Antibody mutations against a J domain-containing protein

The target is a eukaryotic J domain-containing protein, or one domain of it: DYYKVLGVPRSADAKKIKKAYRKLALEWHPDKNPDKTEEAEAKFREITEAYTVLTDDEKRRVYDQFGEAGLKGEAGSGGPGFGGGAGMNVDPREIFKQFFGGADPFG

The starting antibody Fv, numbered sequentially along each chain, is: VH: EVQLVQSGAEVKKPGESLKISCRGSGYNFNFGPIGWVRQMPGKGLEWMGIIFPDDSDTRYSPSFQGQVTISADKSINTAYLQWSSLKASDTAMYYCARPTYGFKGEGGFRDYWGQGTLVTVSS VL: DIQMTQSPSSLSASVGDRVTITCRASQSKSIGLNWYQQKPGKTPKLLIYAASSLASGVPSRFSGSGSGTDFTLTISSLQPEDFATYYCQQPSSDFPWSFGQGTKVEIK

Every structure and binding effect here is a computed estimate, and none has been measured.

We begin with heavy Tyr27His and heavy Phe103Tyr, and predicted binding gets worse. Heavy Tyr27 only brushes the target, but heavy Phe103 nestles against target His29, Phe44, Arg93, Phe96 and Lys97. An added hydroxyl may fit poorly there, although the variant's placement is too uncertain to tell.

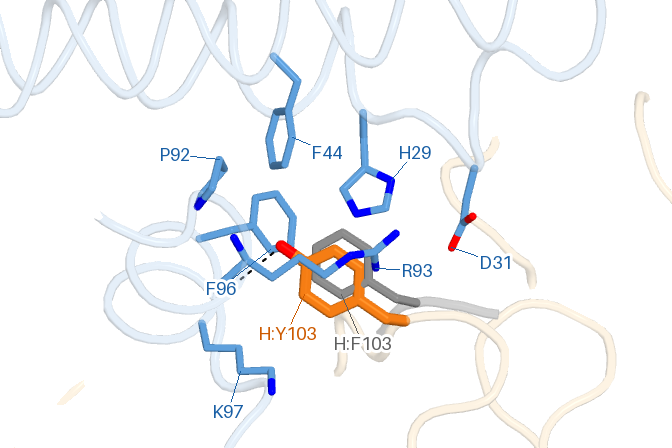
Heavy Phe103Tyr near target His29, Phe44 and Phe96, with the old side chain gray, the new one orange and target residues blue. Dashes in these pictures mark polar contacts in a single prediction; the text goes by what most predictions agree on, which may be fewer bonds.

The heavy Gly26Leu and heavy Phe52Gln variant is predicted to bind far worse. Heavy Gly26 hardly reaches the target, whereas heavy Phe52 lies against target Arg22 and Phe100. Glutamine lacks the flat ring that suits both partners, which may be why no reliable pose emerges.

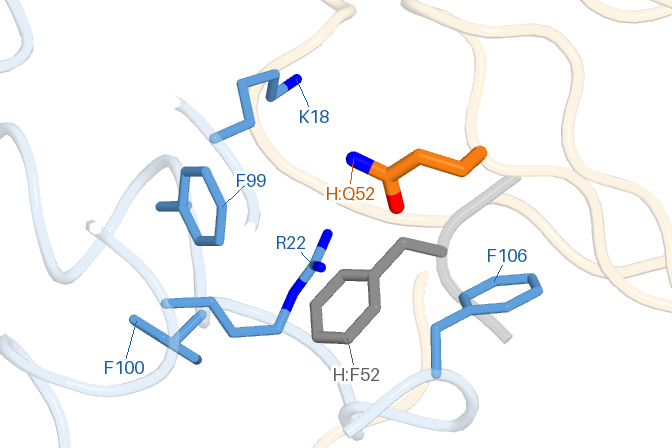
Heavy Phe52Gln with target Arg22 and Phe100.

Taken together, heavy Arg98Lys and heavy Tyr112Asp appear to strongly disfavor binding in the model. The original residues merely graze target Gly101 and Asp104, respectively, and the variant has no settled pose. Such light contacts don't explain the drop.

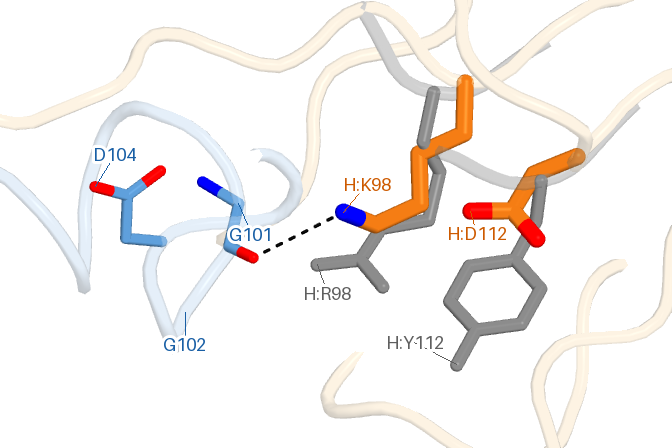
Heavy Arg98Lys and Tyr112Asp with target Gly101, Gly102 and Asp104.

Now, when it comes to heavy Pro99Phe and light Pro96Leu, predicted binding gets better. Heavy 99 only skims target Phe100 before and after, and light 96 makes no lasting contact, but the pose shifts. Heavy Gly32 moves its backbone hydrogen bond from target Gln98 to Phe99. Heavy Thr100 gains packing on target Gly101, and light Phe95 on target Leu26, while heavy Phe109 leaves target Lys97 and Gly102. Replacing the rigid prolines may let the loops settle differently. Both mutations enter the working design, against which we compare the next round.

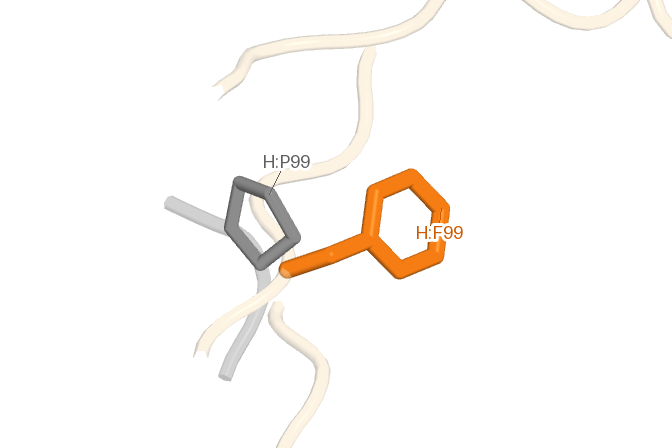
Heavy Pro99Phe, with no target residue close enough to draw.

The heavy Phe31Glu and light Leu96Asn variant is expected to bind much worse. Heavy Phe31 rests on target Gln98, while light Leu96 has no regular target partner. Both mutations make a hydrophobic side chain polar, possibly costing packing or loop support, but the new pose is unreliable.

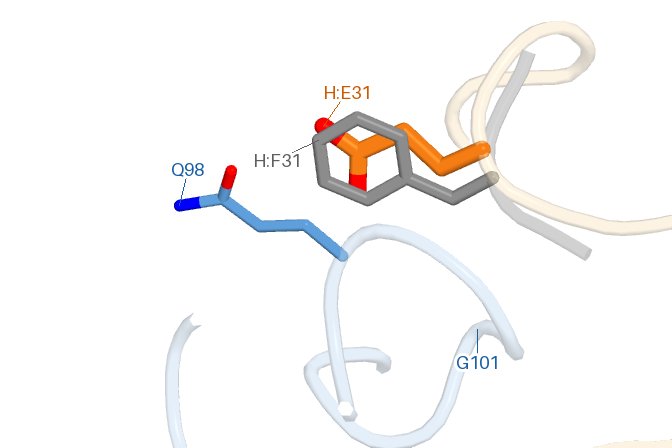
Heavy Phe31Glu, overlaid on the earlier pose, with target Gln98 and Gly101.

As a pair, heavy Asp57Ser and heavy Gly107Ser appear to sharply weaken modelled binding. Heavy Asp57 touches target Lys19 and forms a salt bridge with Arg22, which neutral serine cannot replace. Heavy Gly107 has no stable contact, though its flexibility could matter. With no dependable pose, either explanation remains possible.

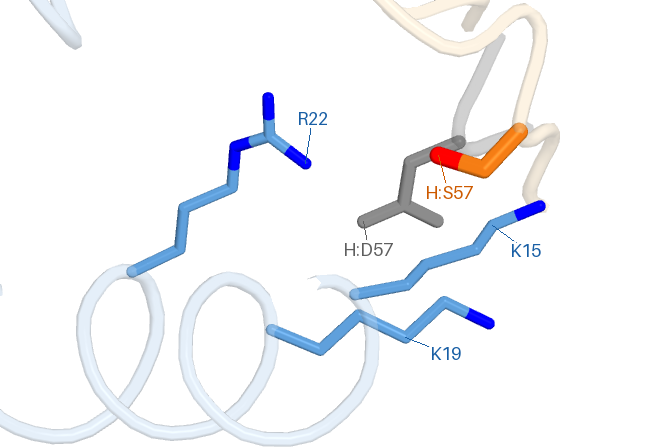
Heavy Asp57Ser, overlaid on the earlier pose, with target Lys15, Lys19 and Arg22.

With heavy Tyr27Asn and heavy Lys104Leu, predicted binding gets far worse. Heavy Tyr27 just grazes target Asp104, and heavy Lys104 hydrogen-bonds to target Asp31 through its backbone. Leucine could in principle keep that bond, so losing a positive charge near the aspartate may matter more. The model cannot place this variant with any certainty.

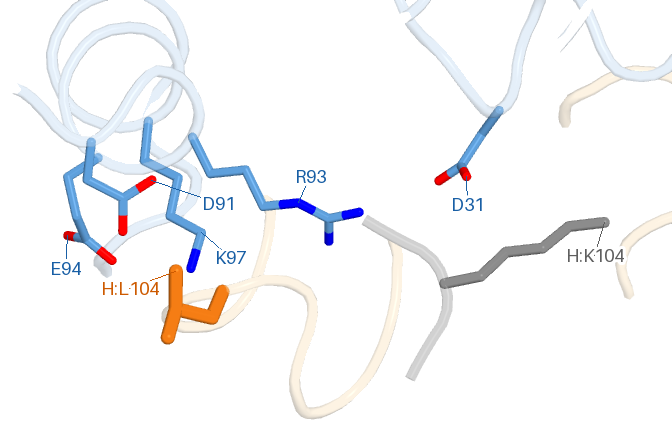
Heavy Lys104Leu, overlaid on the earlier pose, with target Asp31 and Glu94.

The heavy Thr100Asn and light Pro91Leu variant is predicted to bind better. Heavy Asn100 keeps threonine's packing on target Gly101, and its amide adds hydrogen bonds to target Asp104 and the Gly102 backbone. Light 91, previously without a steady partner, now makes a backbone hydrogen bond to target Lys32. Elsewhere, heavy Pro33 meets target Phe100, heavy Tyr101 meets target His29, and light Ser93 hydrogen-bonds to target Lys23. Either mutation could be responsible, and both join the working design.

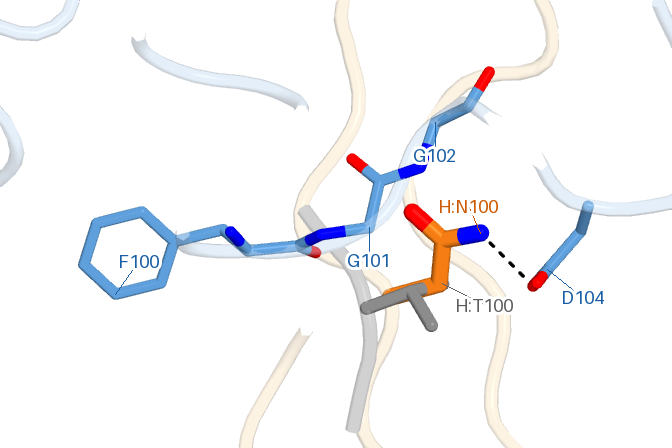
Heavy Thr100Asn with target Gly101, Gly102 and Asp104.

Together, heavy Phe31Lys and heavy Phe103Leu appear to disfavor binding in the model. Heavy Lys31 retains the contact with target Gln98 and adds Gly102. Heavy Leu103 keeps target His29 and Phe96, but trades Pro30, Phe44, Arg93 and Lys97 for Asp31 and Lys32. The smaller side chain seems not to fill the ring's place, and heavy Arg98 also loses its salt bridge to target Asp104.

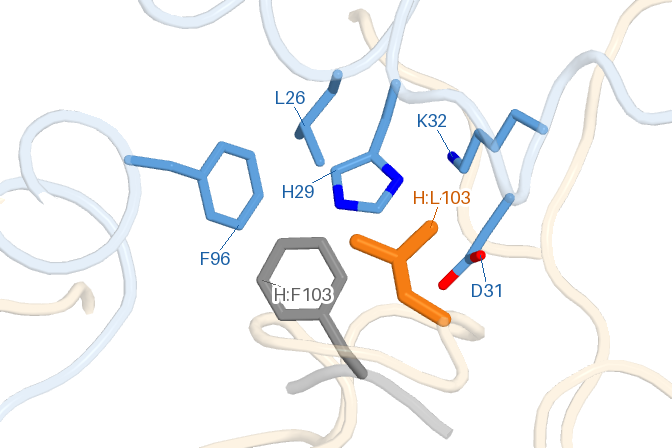
Heavy Phe103Leu, with the old binder overlaid on the new pose, near target His29, Lys32 and Phe96.

When it comes to heavy Arg110Phe and light Ile31Asp, predicted binding falls steeply. Heavy Arg110 leans on target Phe106, perhaps helped by the attraction between a cation and a ring, while light Ile31 lightly touches target Lys32. Aspartate might seem a match for that lysine, but no trustworthy pose supports the idea.

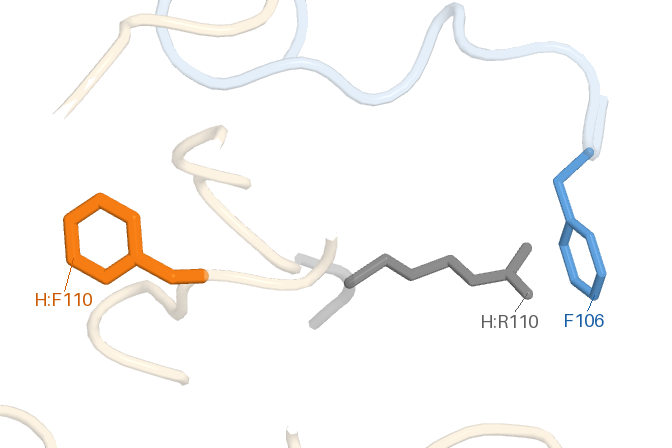
Heavy Arg110Phe, overlaid on the earlier pose, with target Phe106.

The heavy Gly102Tyr and heavy Glu106Trp variant is expected to bind far worse. Heavy 102 gives up its backbone hydrogen bond to target His29, instead packing on target Gly101 and Pro105 and bonding to the Ala103 backbone. Heavy 106 loses its salt bridges to target Arg93 and Lys97, with no steady replacement. Bulky rings apparently cannot compensate for those polar links.

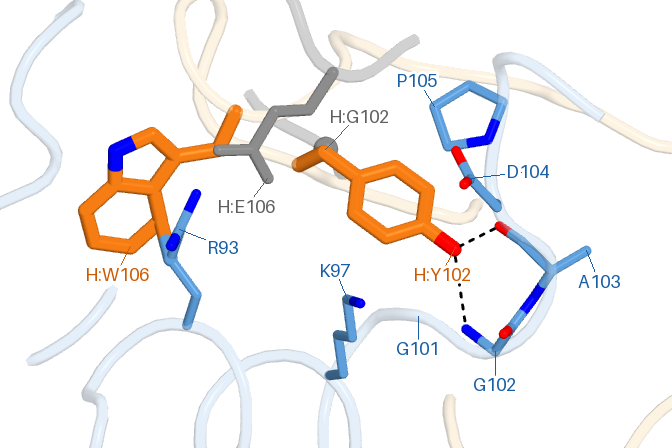
Heavy Gly102Tyr and Glu106Trp with target Arg93, Lys97, Ala103 and Pro105.

Taken together, heavy Asp55Glu and light Ile31Leu appear to reduce modelled binding. Light 31 still only brushes target Lys32. The longer heavy Glu55 keeps the salt bridge to target Arg22 and adds one to Lys18, but heavy Asp54 loses target Arg22 and heavy Arg98 loses target Asp104. The local gain seems to be outweighed.

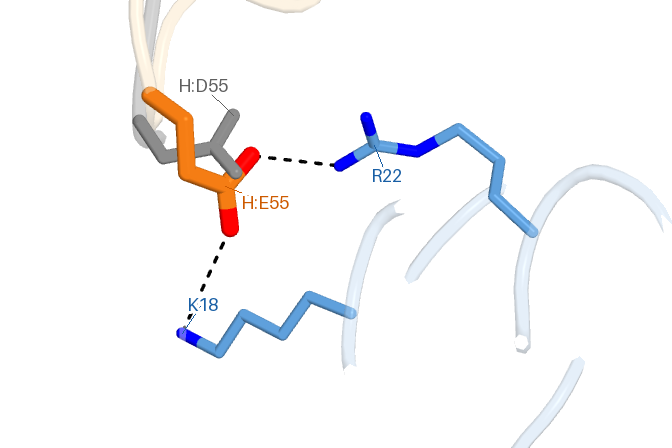
Heavy Asp55Glu with target Lys18 and Arg22.

Now, with heavy Asp55Glu and heavy Tyr101His, predicted binding gets much worse. Heavy Tyr101 packs against target Leu26, His29, Lys32, Phe96 and Phe100, and shares a backbone hydrogen bond with Phe100. Histidine ends up elsewhere, skimming target Asp64 through Gly67, while heavy Glu55 exchanges target Arg22 for a like-charged neighbor, target Asp57. Glutamate stayed at the original site in the previous round, so the smaller, more polar histidine is the likelier cause.

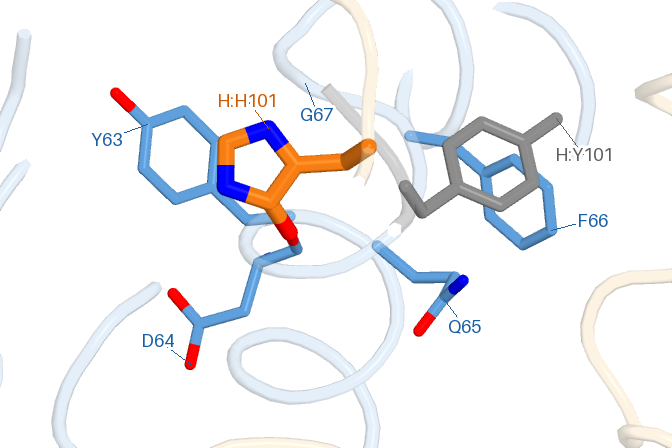
Heavy Tyr101His, with the old binder overlaid on the new pose, near target Asp64, Gln65 and Phe66.

The heavy Asp55Tyr and light Ser93Ile variant is predicted to bind far worse, and its pose is unresolved. Tyrosine cannot reproduce heavy Asp55's salt bridge to target Arg22. Light Ser93 fits against target Lys23, Leu26 and Glu27 and hydrogen-bonds to Lys23, so isoleucine may be too bulky and nonpolar there.

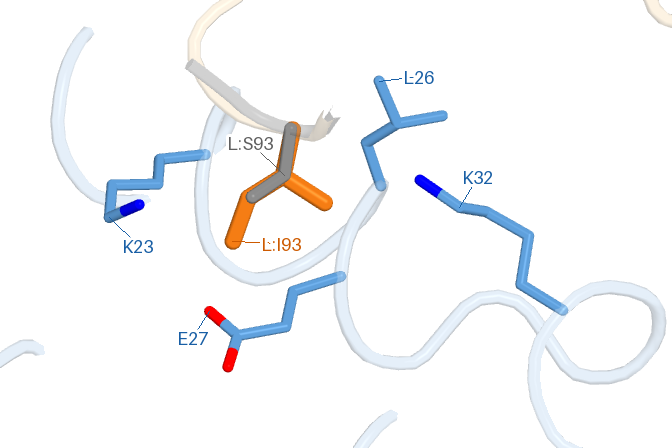
Light Ser93Ile, overlaid on the earlier pose, with target Lys23, Leu26 and Glu27.

In combination, heavy Phe52Asp and heavy Tyr101Gln appear to strongly disfavor binding, and the model finds no convincing pose. Both original rings pack on target Phe100, and polar replacements probably leave it poorly covered. Any attraction between the new aspartate and target Arg22 seems insufficient.

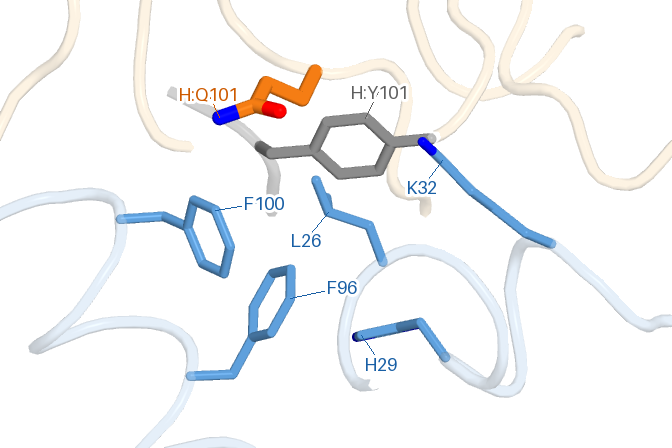
Heavy Tyr101Gln with target Leu26, Phe96 and Phe100.

With heavy Tyr101Phe and heavy Glu106Ser, predicted binding gets worse. Heavy Phe101 keeps packing on target Leu26 and Phe100, but loses His29, Lys32, Phe96 and the backbone hydrogen bond. Heavy Ser106 gives up the salt bridges to target Arg93 and Lys97 and merely grazes Phe106. Light Leu91 also releases target Lys32. The missing hydroxyl, the missing charge or both could be responsible.

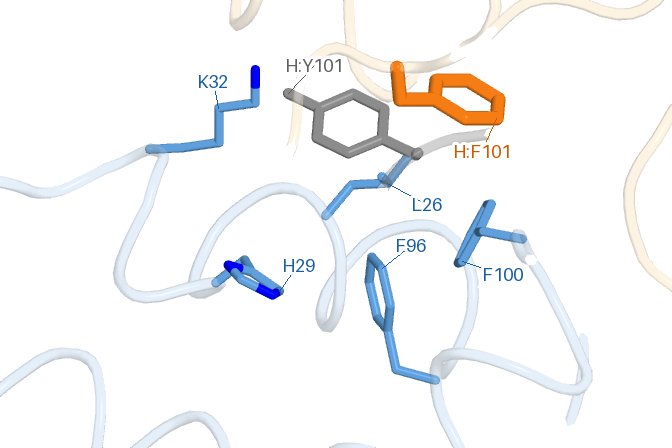
Heavy Tyr101Phe with target Leu26, His29, Lys32 and Phe100.

The best design overall carries heavy Pro99Phe, heavy Thr100Asn, light Pro91Leu and light Pro96Leu. It is predicted to bind far better than the start, with moderate confidence in its interface: VH: EVQLVQSGAEVKKPGESLKISCRGSGYNFNFGPIGWVRQMPGKGLEWMGIIFPDDSDTRYSPSFQGQVTISADKSINTAYLQWSSLKASDTAMYYCARFNYGFKGEGGFRDYWGQGTLVTVSS VL: DIQMTQSPSSLSASVGDRVTITCRASQSKSIGLNWYQQKPGKTPKLLIYAASSLASGVPSRFSGSGSGTDFTLTISSLQPEDFATYYCQQLSSDFLWSFGQGTKVEIK

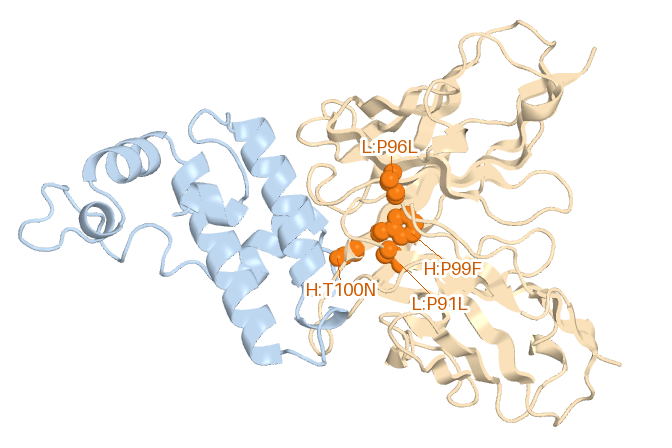
The final complex, target pale blue and binder pale orange, with changed side chains as orange spheres.

So what does this target want? Mutations came in pairs, so individual preferences are inferred. The predictions favor aromatic rings on its hydrophobic patches: heavy Phe52 and Tyr101 and light Phe95 around target Phe100, and heavy Phe103 against target Phe44 and Phe96. They favor acids facing its positive charges, with heavy Asp54, Asp55 and Asp57 at target Arg22, and heavy Glu106 at target Arg93 and Lys97.

For hydrogen bonds, they favor asparagine at heavy 100 beside target Asp104, glycine at heavy 102 beside target His29, and serine at light 93 beside target Lys23. Hydrophobic residues in place of proline at heavy 99, light 91 and light 96 also fare well. The changes to avoid, on these predictions, are making the central rings smaller or more polar, neutralizing the acids, and crowding the small residues.